Interviewer: The target is a hemerythrin-like domain-containing protein from Sordariales: MPKISEAVKHDHALIKNVYHRLAAASPEDRKSDEFIWKLDRYLIVDDLLVTPALERYVVHGGKERHRRLSDDYDSASLHKLRRMQTFDPAEDSFESSLKAIWVDLEPHIREESTRDLEHLEENMSESESEALAKKYEGIKQLLQQPYGEDGAPDARTLSAILEMPRQELRVKIGLSQ

The starting design is a 76-residue minibinder: MEEIIRKIKEVLSKADSGKLDEEEAIELLAKYLAEGGEWNFLYLALSSLSEREEDAAAVFIDDNEEEIEELAKKLR

Modelled complex:
């Protein structure tokens, strides 16, 4: 059974892959939908499950990360992501927006991968970690369906999810609190 | 540069099947970086692999990025 650290690190690798591929592509070959979708999904699930777990299990470390979408790094990333969604991928403004997102995202992913997840695993039993990973993957499946067979939901759907209060989202996807 | 990228693609394509020679992959990636290669263009080159192969390659690179970069510094 995968652990929560394995599930989250897998997403880190996929996001980095799509970012680098997109950053290297010529303007006429850029396709932003995969990056937007993978990043949006990660940010939602990370905030719904990982951040609360860090707060619960890692007393001194959990409050140093993004806590809620409404008042920390995730809120700033959401605004940048929504703005990037309005640009044609071939435009210079898209390229600038992508770089702005990455400047903040890369340190977040690095710290989560190299410090926060290690601390989380040290403070969870194996069964607790596996249960959280199962929830993590289950929510990812929910956010894929019915969002398209090619993987990326449309921009309006992504924007609606990103703008939804976290408590309302948790109720809609079956999570308590 | 095209030659080393081609070799890297061949080696990393085996990550999905579990037949990856990890030491060879790390050495090739470190050599690529030491010779002035950039991550961006490597990831773009890997996009020609199947989706499963590309994902497995990305996971391998992410898991070993620090070791690859440290080795690249030694090779410069």
């Amino acid at each position: 059974m995968p652990k929560i650290s394995e599930a989250v690190k897998h997403d880190h690798a996929l996001i980095k892959n799509v970012y680098h591929r997109l950053a290297a592509a010529s303007p006429e070959d850029r396709k932003s939908d995969e990056f937007i979708w993978k990043l949006d999904r990660y940010l939602i699930v990370d905030d719904l499950l990982v951040t609360p777990a860090l707060e619960r299990y890692v007393v001194h470390g959990g409050k140093e990360r993004h806590r809620r979408l409404s008042d920390d790094y995730d809120s700033a990333s959401l605004h940048k992501l929504r703005r990037m969604q309005t640009f044609d991928p071939a435009e210079d403004s898209f390229e600038s927006s992508l770089k702005a997102i990455w400047v903040d995202l890369e340190p977040h992913i690095r710290e989560e991968s190299t410090r926060d997840l290690e601390h989380l695993e040290e403070n969870m039993s194996e069964s607790e970690s596996e249960a959280l990973a199962k929830k993590y993957e289950g929510i990812k499946q929910l956010l894929q369906q019915p969002y398209g067979e090619d993987g990326a939901p449309d921009a309006r759907t992504l924007s609606a999810i990103l703008e939804m209060p976290r408590q309302e989202l948790r109720v809609k996807i079956g999570l308590s609190q | 540069m095209e030659e080393i990228i081609r070799k890297i693609k061949e080696v990393l394509s085996k990550a999905d099947s579990g037949k990856l020679d990890e030491e060879e992959a790390i050495e090739l990636l470190a050599k690529y970086l030491a010779e002035g290669g950039e991550w961006n263009f490597l990831y773009l080159a890997l996009s020609s692999l199947s989706e499963r192969e590309e994902d497995a390659a990305a996971v391998f690179i992410d898991d070993n990025e620090e070791e690859i970069e440290e080795l690249a510094k030694k090779l410069r």

Where do they meet?

Designer: Binder helices 3 and 4 lie against a helical stretch of the target, from His10 to Ala24. Every structure and change in binding here is computed, not measured. Each round mutates the parent, the best binder so far.

Interviewer: Assume we mutate tyrosine 43 to threonine and glutamate 54 to lysine. Is binding predicted to drop?

Designer: Yes, steeply. Tyr43 rests against target Asn17 and His20, while Glu54 hydrogen-bonds to Asn17 and pairs with target Arg21. The variant cannot be placed reliably; losing the ring and reversing the charge may both matter.

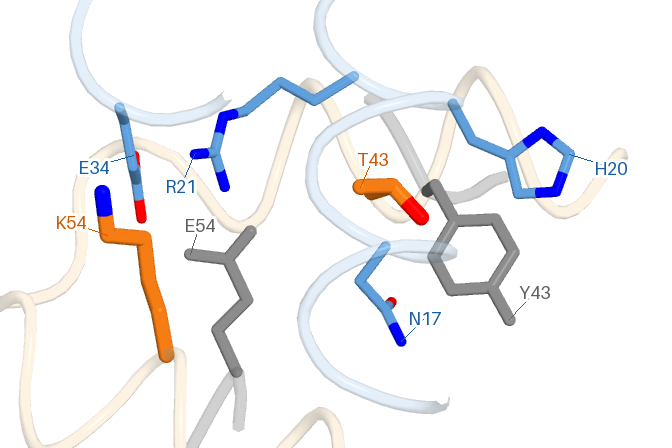
Tyrosine 43 to threonine and glutamate 54 to lysine near Asn17, His20 and Arg21, with old side chains gray, new ones orange and target residues blue. Throughout, dashed lines are the polar contacts of just the one model drawn; a bond that most other predictions lack is treated as absent in the text.

Interviewer: Would leucine 44 to lysine, with glutamate 54 to leucine, improve on the parent?

Designer: No, a predicted setback, with an uncertain placement. Leu44's hydrophobic contact with target Ala24 seems ill-suited to a charged residue, and leucine cannot supply Glu54's polar bonds.

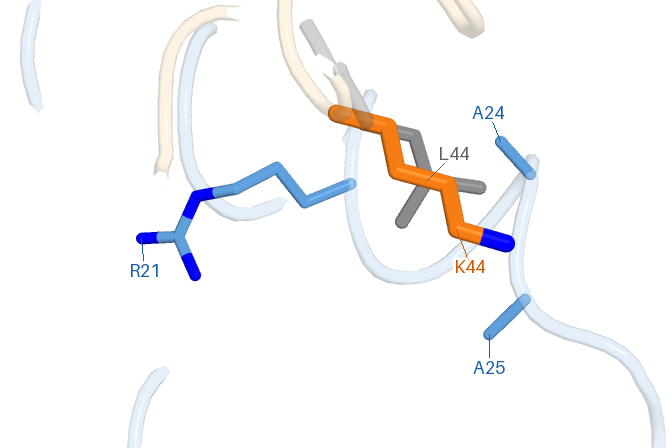
Leucine 44 to lysine near target Arg21, Ala24 and Ala25.

Interviewer: True or false: glutamate 54 to arginine, with alanine 58 to leucine, boosts affinity.

Designer: False; predicted affinity falls sharply, and no clear binding mode emerges. Arginine could repel target Arg21, and leucine could crowd target Asn17, which little Ala58 touches.

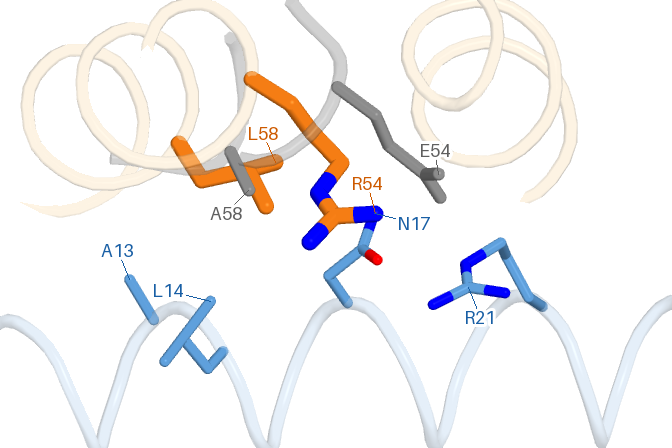
Glutamate 54 to arginine and alanine 58 to leucine near target Asn17 and Arg21.

Interviewer: Suppose we mutate lysine 9 to arginine and aspartate 16 to isoleucine. Does binding drop?

Designer: Yes, it is predicted to plunge, and the docking becomes unreliable. Both sit in binder helix 1 without lasting target contacts, so the interface doesn't explain this.

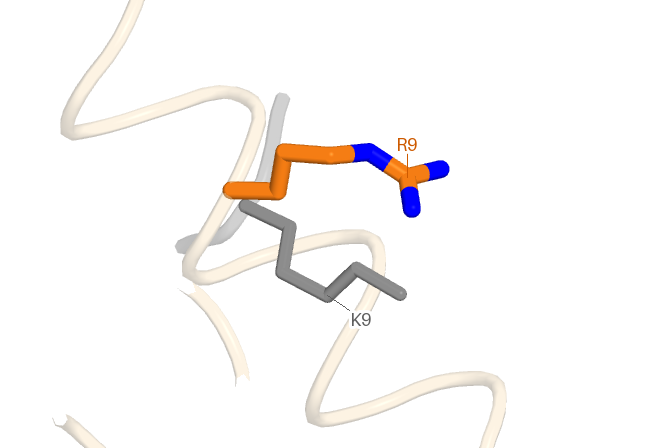
Lysine 9 to arginine, with no target residue near enough to draw.

Interviewer: Would leucine 44 to tyrosine alone be an improvement?

Designer: No, a setback in predicted binding. The variant's position is doubtful, but a large ring with a hydroxyl may fit against target Ala24 less well than leucine.

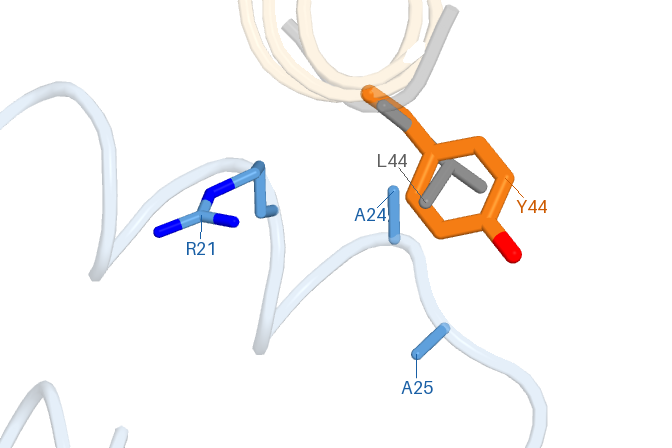
Leucine 44 to tyrosine near target Arg21, Ala24 and Ala25.

Interviewer: True or false: aspartate 62 to glutamate, with glutamate 65 to arginine, raises affinity.

Designer: False; modelled affinity goes far down, without a dependable arrangement. Both original helix 4 acids form salt bridges with target Lys16. One mutation lengthens an acid, while the other brings a potentially repulsive positive charge.

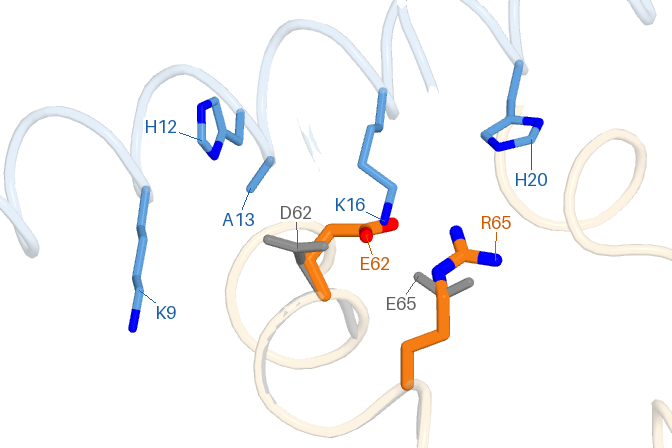
Aspartate 62 to glutamate and glutamate 65 to arginine, overlaid on the parent's pose near target Ala13 and Lys16.

Interviewer: Assume glutamate 24 to lysine and asparagine 40 to serine. Is binding predicted to drop?

Designer: No, it's predicted to rise, and this becomes the parent. Ser40 keeps Asn40's hydrogen bond to target His20 and now nestles against that residue rather than target Ala24. A shorter side chain may fit better. Binder position 24, in helix 2, has no stable target contact either way, but neither mutation can take sole credit.

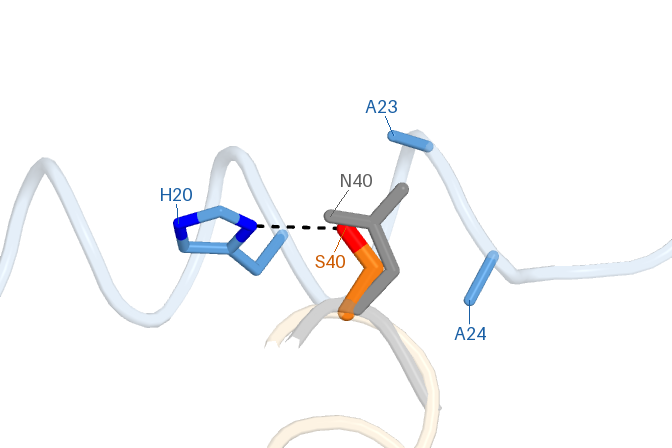
Asparagine 40 to serine near target His20, Ala23 and Ala24.

Interviewer: Would leucine 44 to glutamine, with glutamate 54 to lysine, improve this parent?

Designer: No, a large predicted setback, with no trustworthy placement. Glutamine offers target Ala24 a polar group, and lysine presumably clashes in charge with target Arg21.

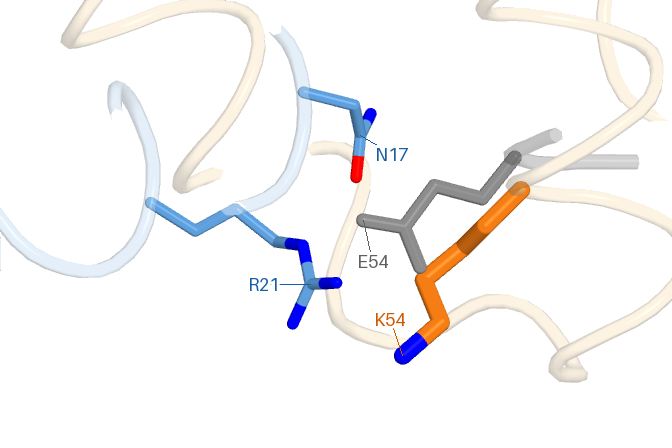
Glutamate 54 to lysine near target Asn17 and Arg21.

Interviewer: True or false: glutamate 65 to arginine alone boosts affinity.

Designer: False; predicted affinity falls sharply and the docking is uncertain. Replacing target Lys16's salt-bridge partner with a like charge is the probable cause, and could account for the earlier double mutation too.

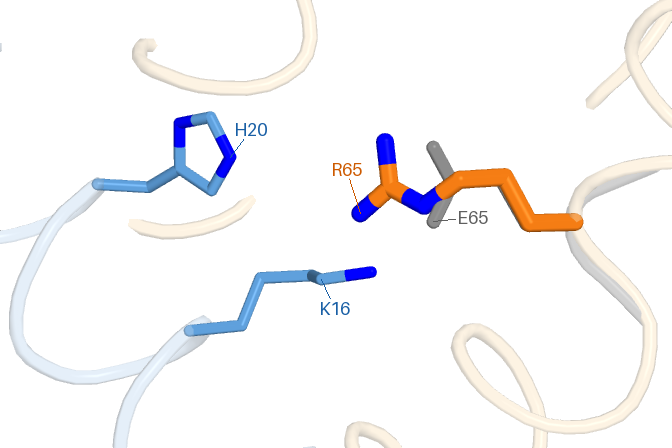
Glutamate 65 to arginine, overlaid on the parent's pose near target Lys16 and His20.

Interviewer: Suppose phenylalanine 41 to alanine and glutamate 65 to tyrosine. Does binding drop?

Designer: Yes, heavily in the prediction, which finds no settled arrangement. Alanine removes the ring touching target Ala24, and neutral tyrosine cannot form a salt bridge with target Lys16. Either could be responsible.

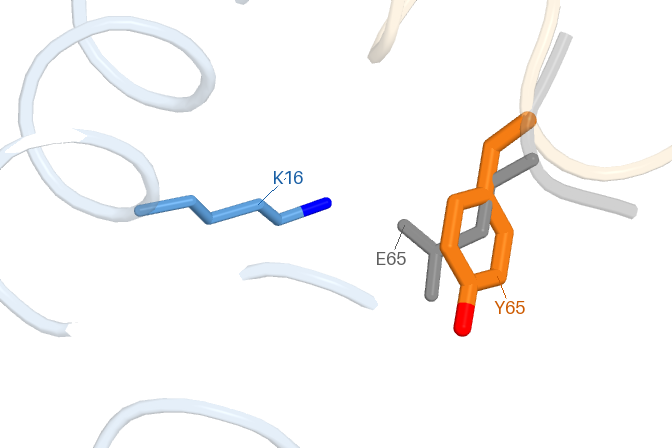
Glutamate 65 to tyrosine near target Lys16.

Interviewer: Would tyrosine 43 to tryptophan, with valine 59 to tyrosine, be an improvement?

Designer: No, a major predicted setback, with the binder's position unresolved. Tyr43 already meets target Asn17 and His20, and Val59 meets target His10, so extra bulk may hold the helices apart.

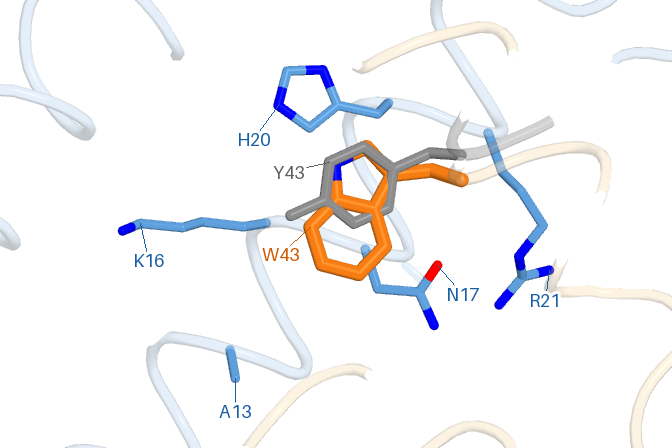
Tyrosine 43 to tryptophan near target Asn17, His20 and Arg21.

Interviewer: True or false: serine 40 to glutamine, with aspartate 55 to phenylalanine, raises affinity.

Designer: False; expected affinity goes far down, and the placement is unreliable. Glutamine may be too long for serine's bond to target His20. Phenylalanine might seem suited to target Leu14, which Asp55 touches, but it adds bulk and removes an acid.

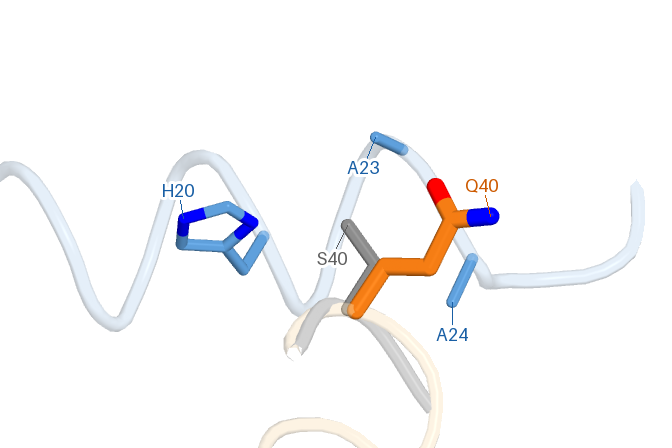
Serine 40 to glutamine, overlaid on the parent's pose near target His20, Ala23 and Ala24.

Interviewer: Assume leucine 29 to isoleucine and aspartate 55 to glutamate. Is binding predicted to drop?

Designer: No, it's predicted to rise, so both carry forward. Glu55 still touches target Leu14, keeping the charge with a longer reach, and Ser40 gains contact with target Ala24. Position 29, in helix 2, stays off the interface. The mutations' contributions can't be separated.

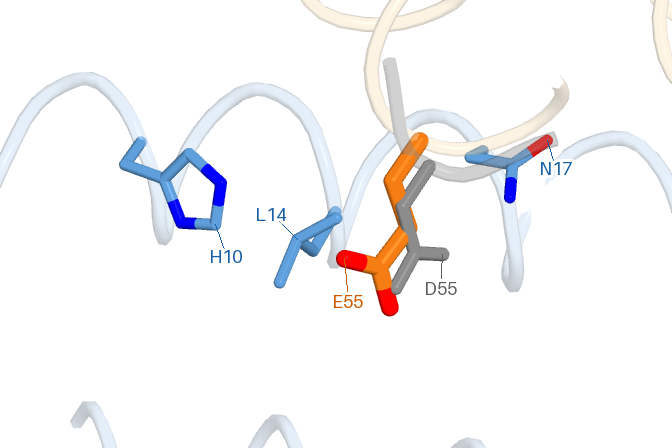
Aspartate 55 to glutamate near target His10, Leu14 and Asn17.

Interviewer: Would glutamate 55 to arginine improve the parent?

Designer: No, a large predicted setback. Arg55 keeps the contact with target Leu14 and even forms a salt bridge with target Asp150. However, binder Glu51 now lies near that same acid, and repulsion may offset the gain.

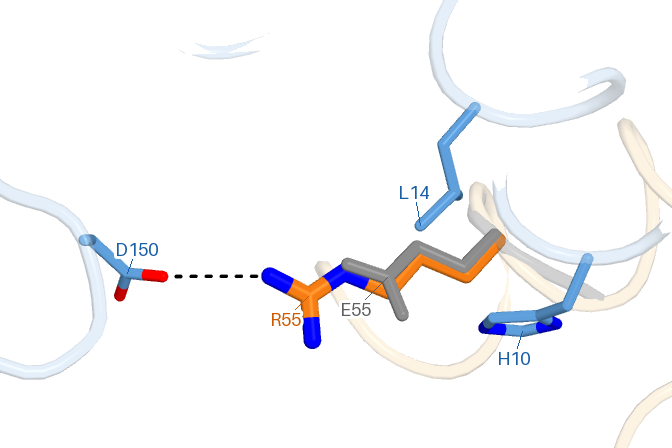
Glutamate 55 to arginine near target His10, Leu14 and Asp150.

Interviewer: True or false: glutamate 55 to lysine boosts affinity.

Designer: False; predicted affinity falls sharply, this time without a clear binding mode. With both bases faring badly, this spot by target Leu14 seems to prefer an acid.

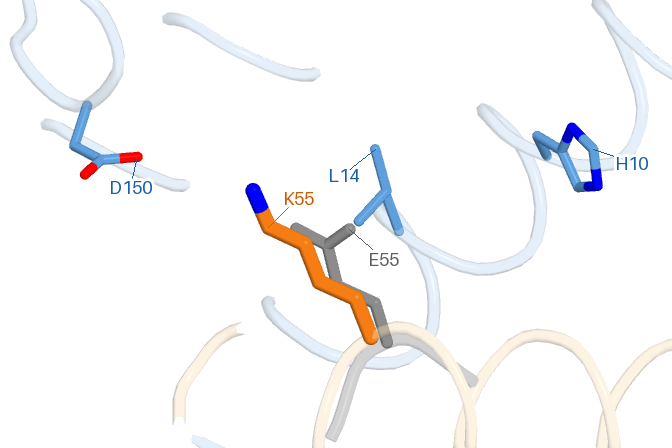
Glutamate 55 to lysine near target His10, Leu14 and Asp150.

Interviewer: Suppose aspartate 62 to serine. Does binding drop?

Designer: No, it's predicted to rise, giving a new parent. Ser62 still touches target Ala13, and trades the salt bridge with target Lys16 for a hydrogen bond. Elsewhere, Glu54 settles against target Arg21, Glu55 hydrogen-bonds to target His10, and Glu65 pairs with target Arg110. The smaller residue may let helix 4 seat better.

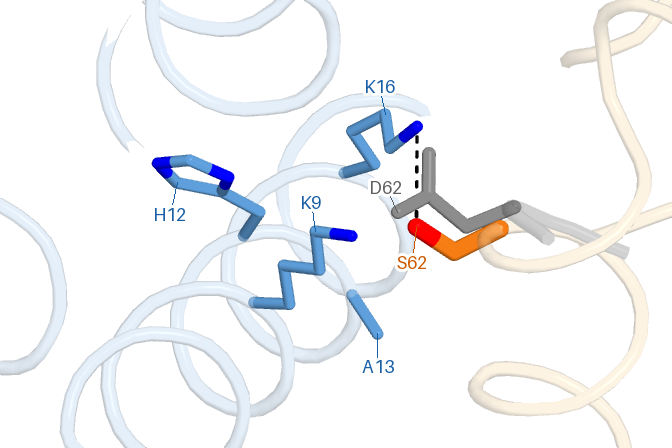
Aspartate 62 to serine near target Ala13 and Lys16.

Interviewer: Would serine 40 to methionine, with glutamate 65 to tyrosine, be an improvement?

Designer: No, a severe predicted setback, with uncertain docking. Methionine lacks the hydroxyl that bonds to target His20. Tyrosine would relieve Glu65's like-charge encounter with target Glu106, but forfeit the salt bridges to target Lys16 and Arg110.

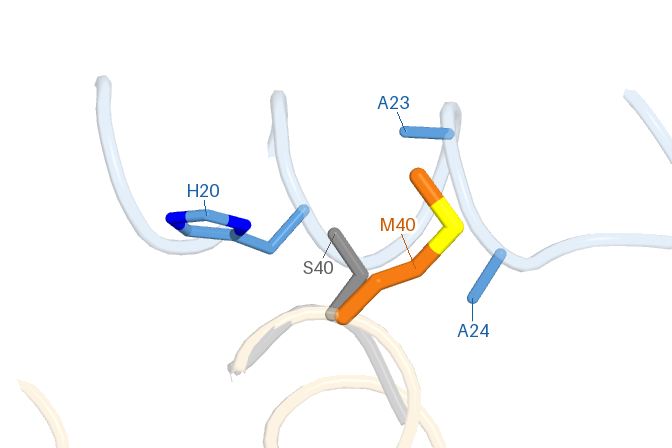
Serine 40 to methionine, overlaid on the parent's pose near target His20, Ala23 and Ala24.

Interviewer: True or false: tyrosine 43 to glutamine, with serine 47 to glutamine, raises affinity.

Designer: False; predicted affinity goes far down. Gln43 keeps the contacts with target Asn17 and His20, adding a hydrogen bond to Asn17, and Gln47 touches target Arg21 as serine does. Yet Glu54 loses its close fit against Asn17 and Arg21, which may outweigh the new bond.

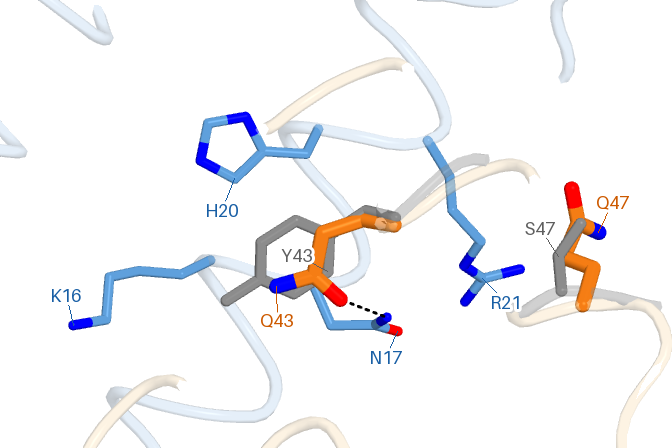
Tyrosine 43 to glutamine and serine 47 to glutamine near target Asn17, His20 and Arg21.

Interviewer: Which design is best overall?

Designer: The one carrying Lys24, Ile29, Ser40, Glu55 and Ser62: MEEIIRKIKEVLSKADSGKLDEEKAIELIAKYLAEGGEWSFLYLALSSLSEREEEAAAVFISDNEEEIEELAKKLR

Its predicted binding is far better than the start's, and its interface is modelled with confidence.

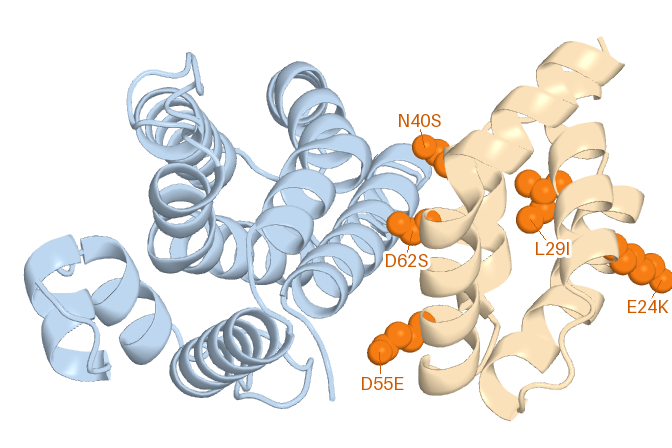
The final complex, target pale blue and binder pale orange, with side chains that differ from the start as orange spheres.

Interviewer: What does this target want from a binder?

Designer: The predictions favor acids along binder helix 4: Glu54 for target Asn17 and Arg21, Glu55 for His10 and Leu14, and Glu65 for Lys16 and Arg110, which binder Glu69 also reaches. Between them they favor small residues, Ala58 at target Asn17 and Ser62 at Ala13 and Lys16.

On helix 3, they favor Ser40 bonding to target His20, Tyr43 across Asn17 and His20, Ser47 beside Arg21, and hydrophobic Phe41 and Leu44 against Ala24.

They disfavor positive charge at binder positions 55 and 65, and tyrosine at 44. Replacing Glu54 or Tyr43, or enlarging 40, 47, 58 or 59, also looks costly, though that evidence comes only from paired mutations.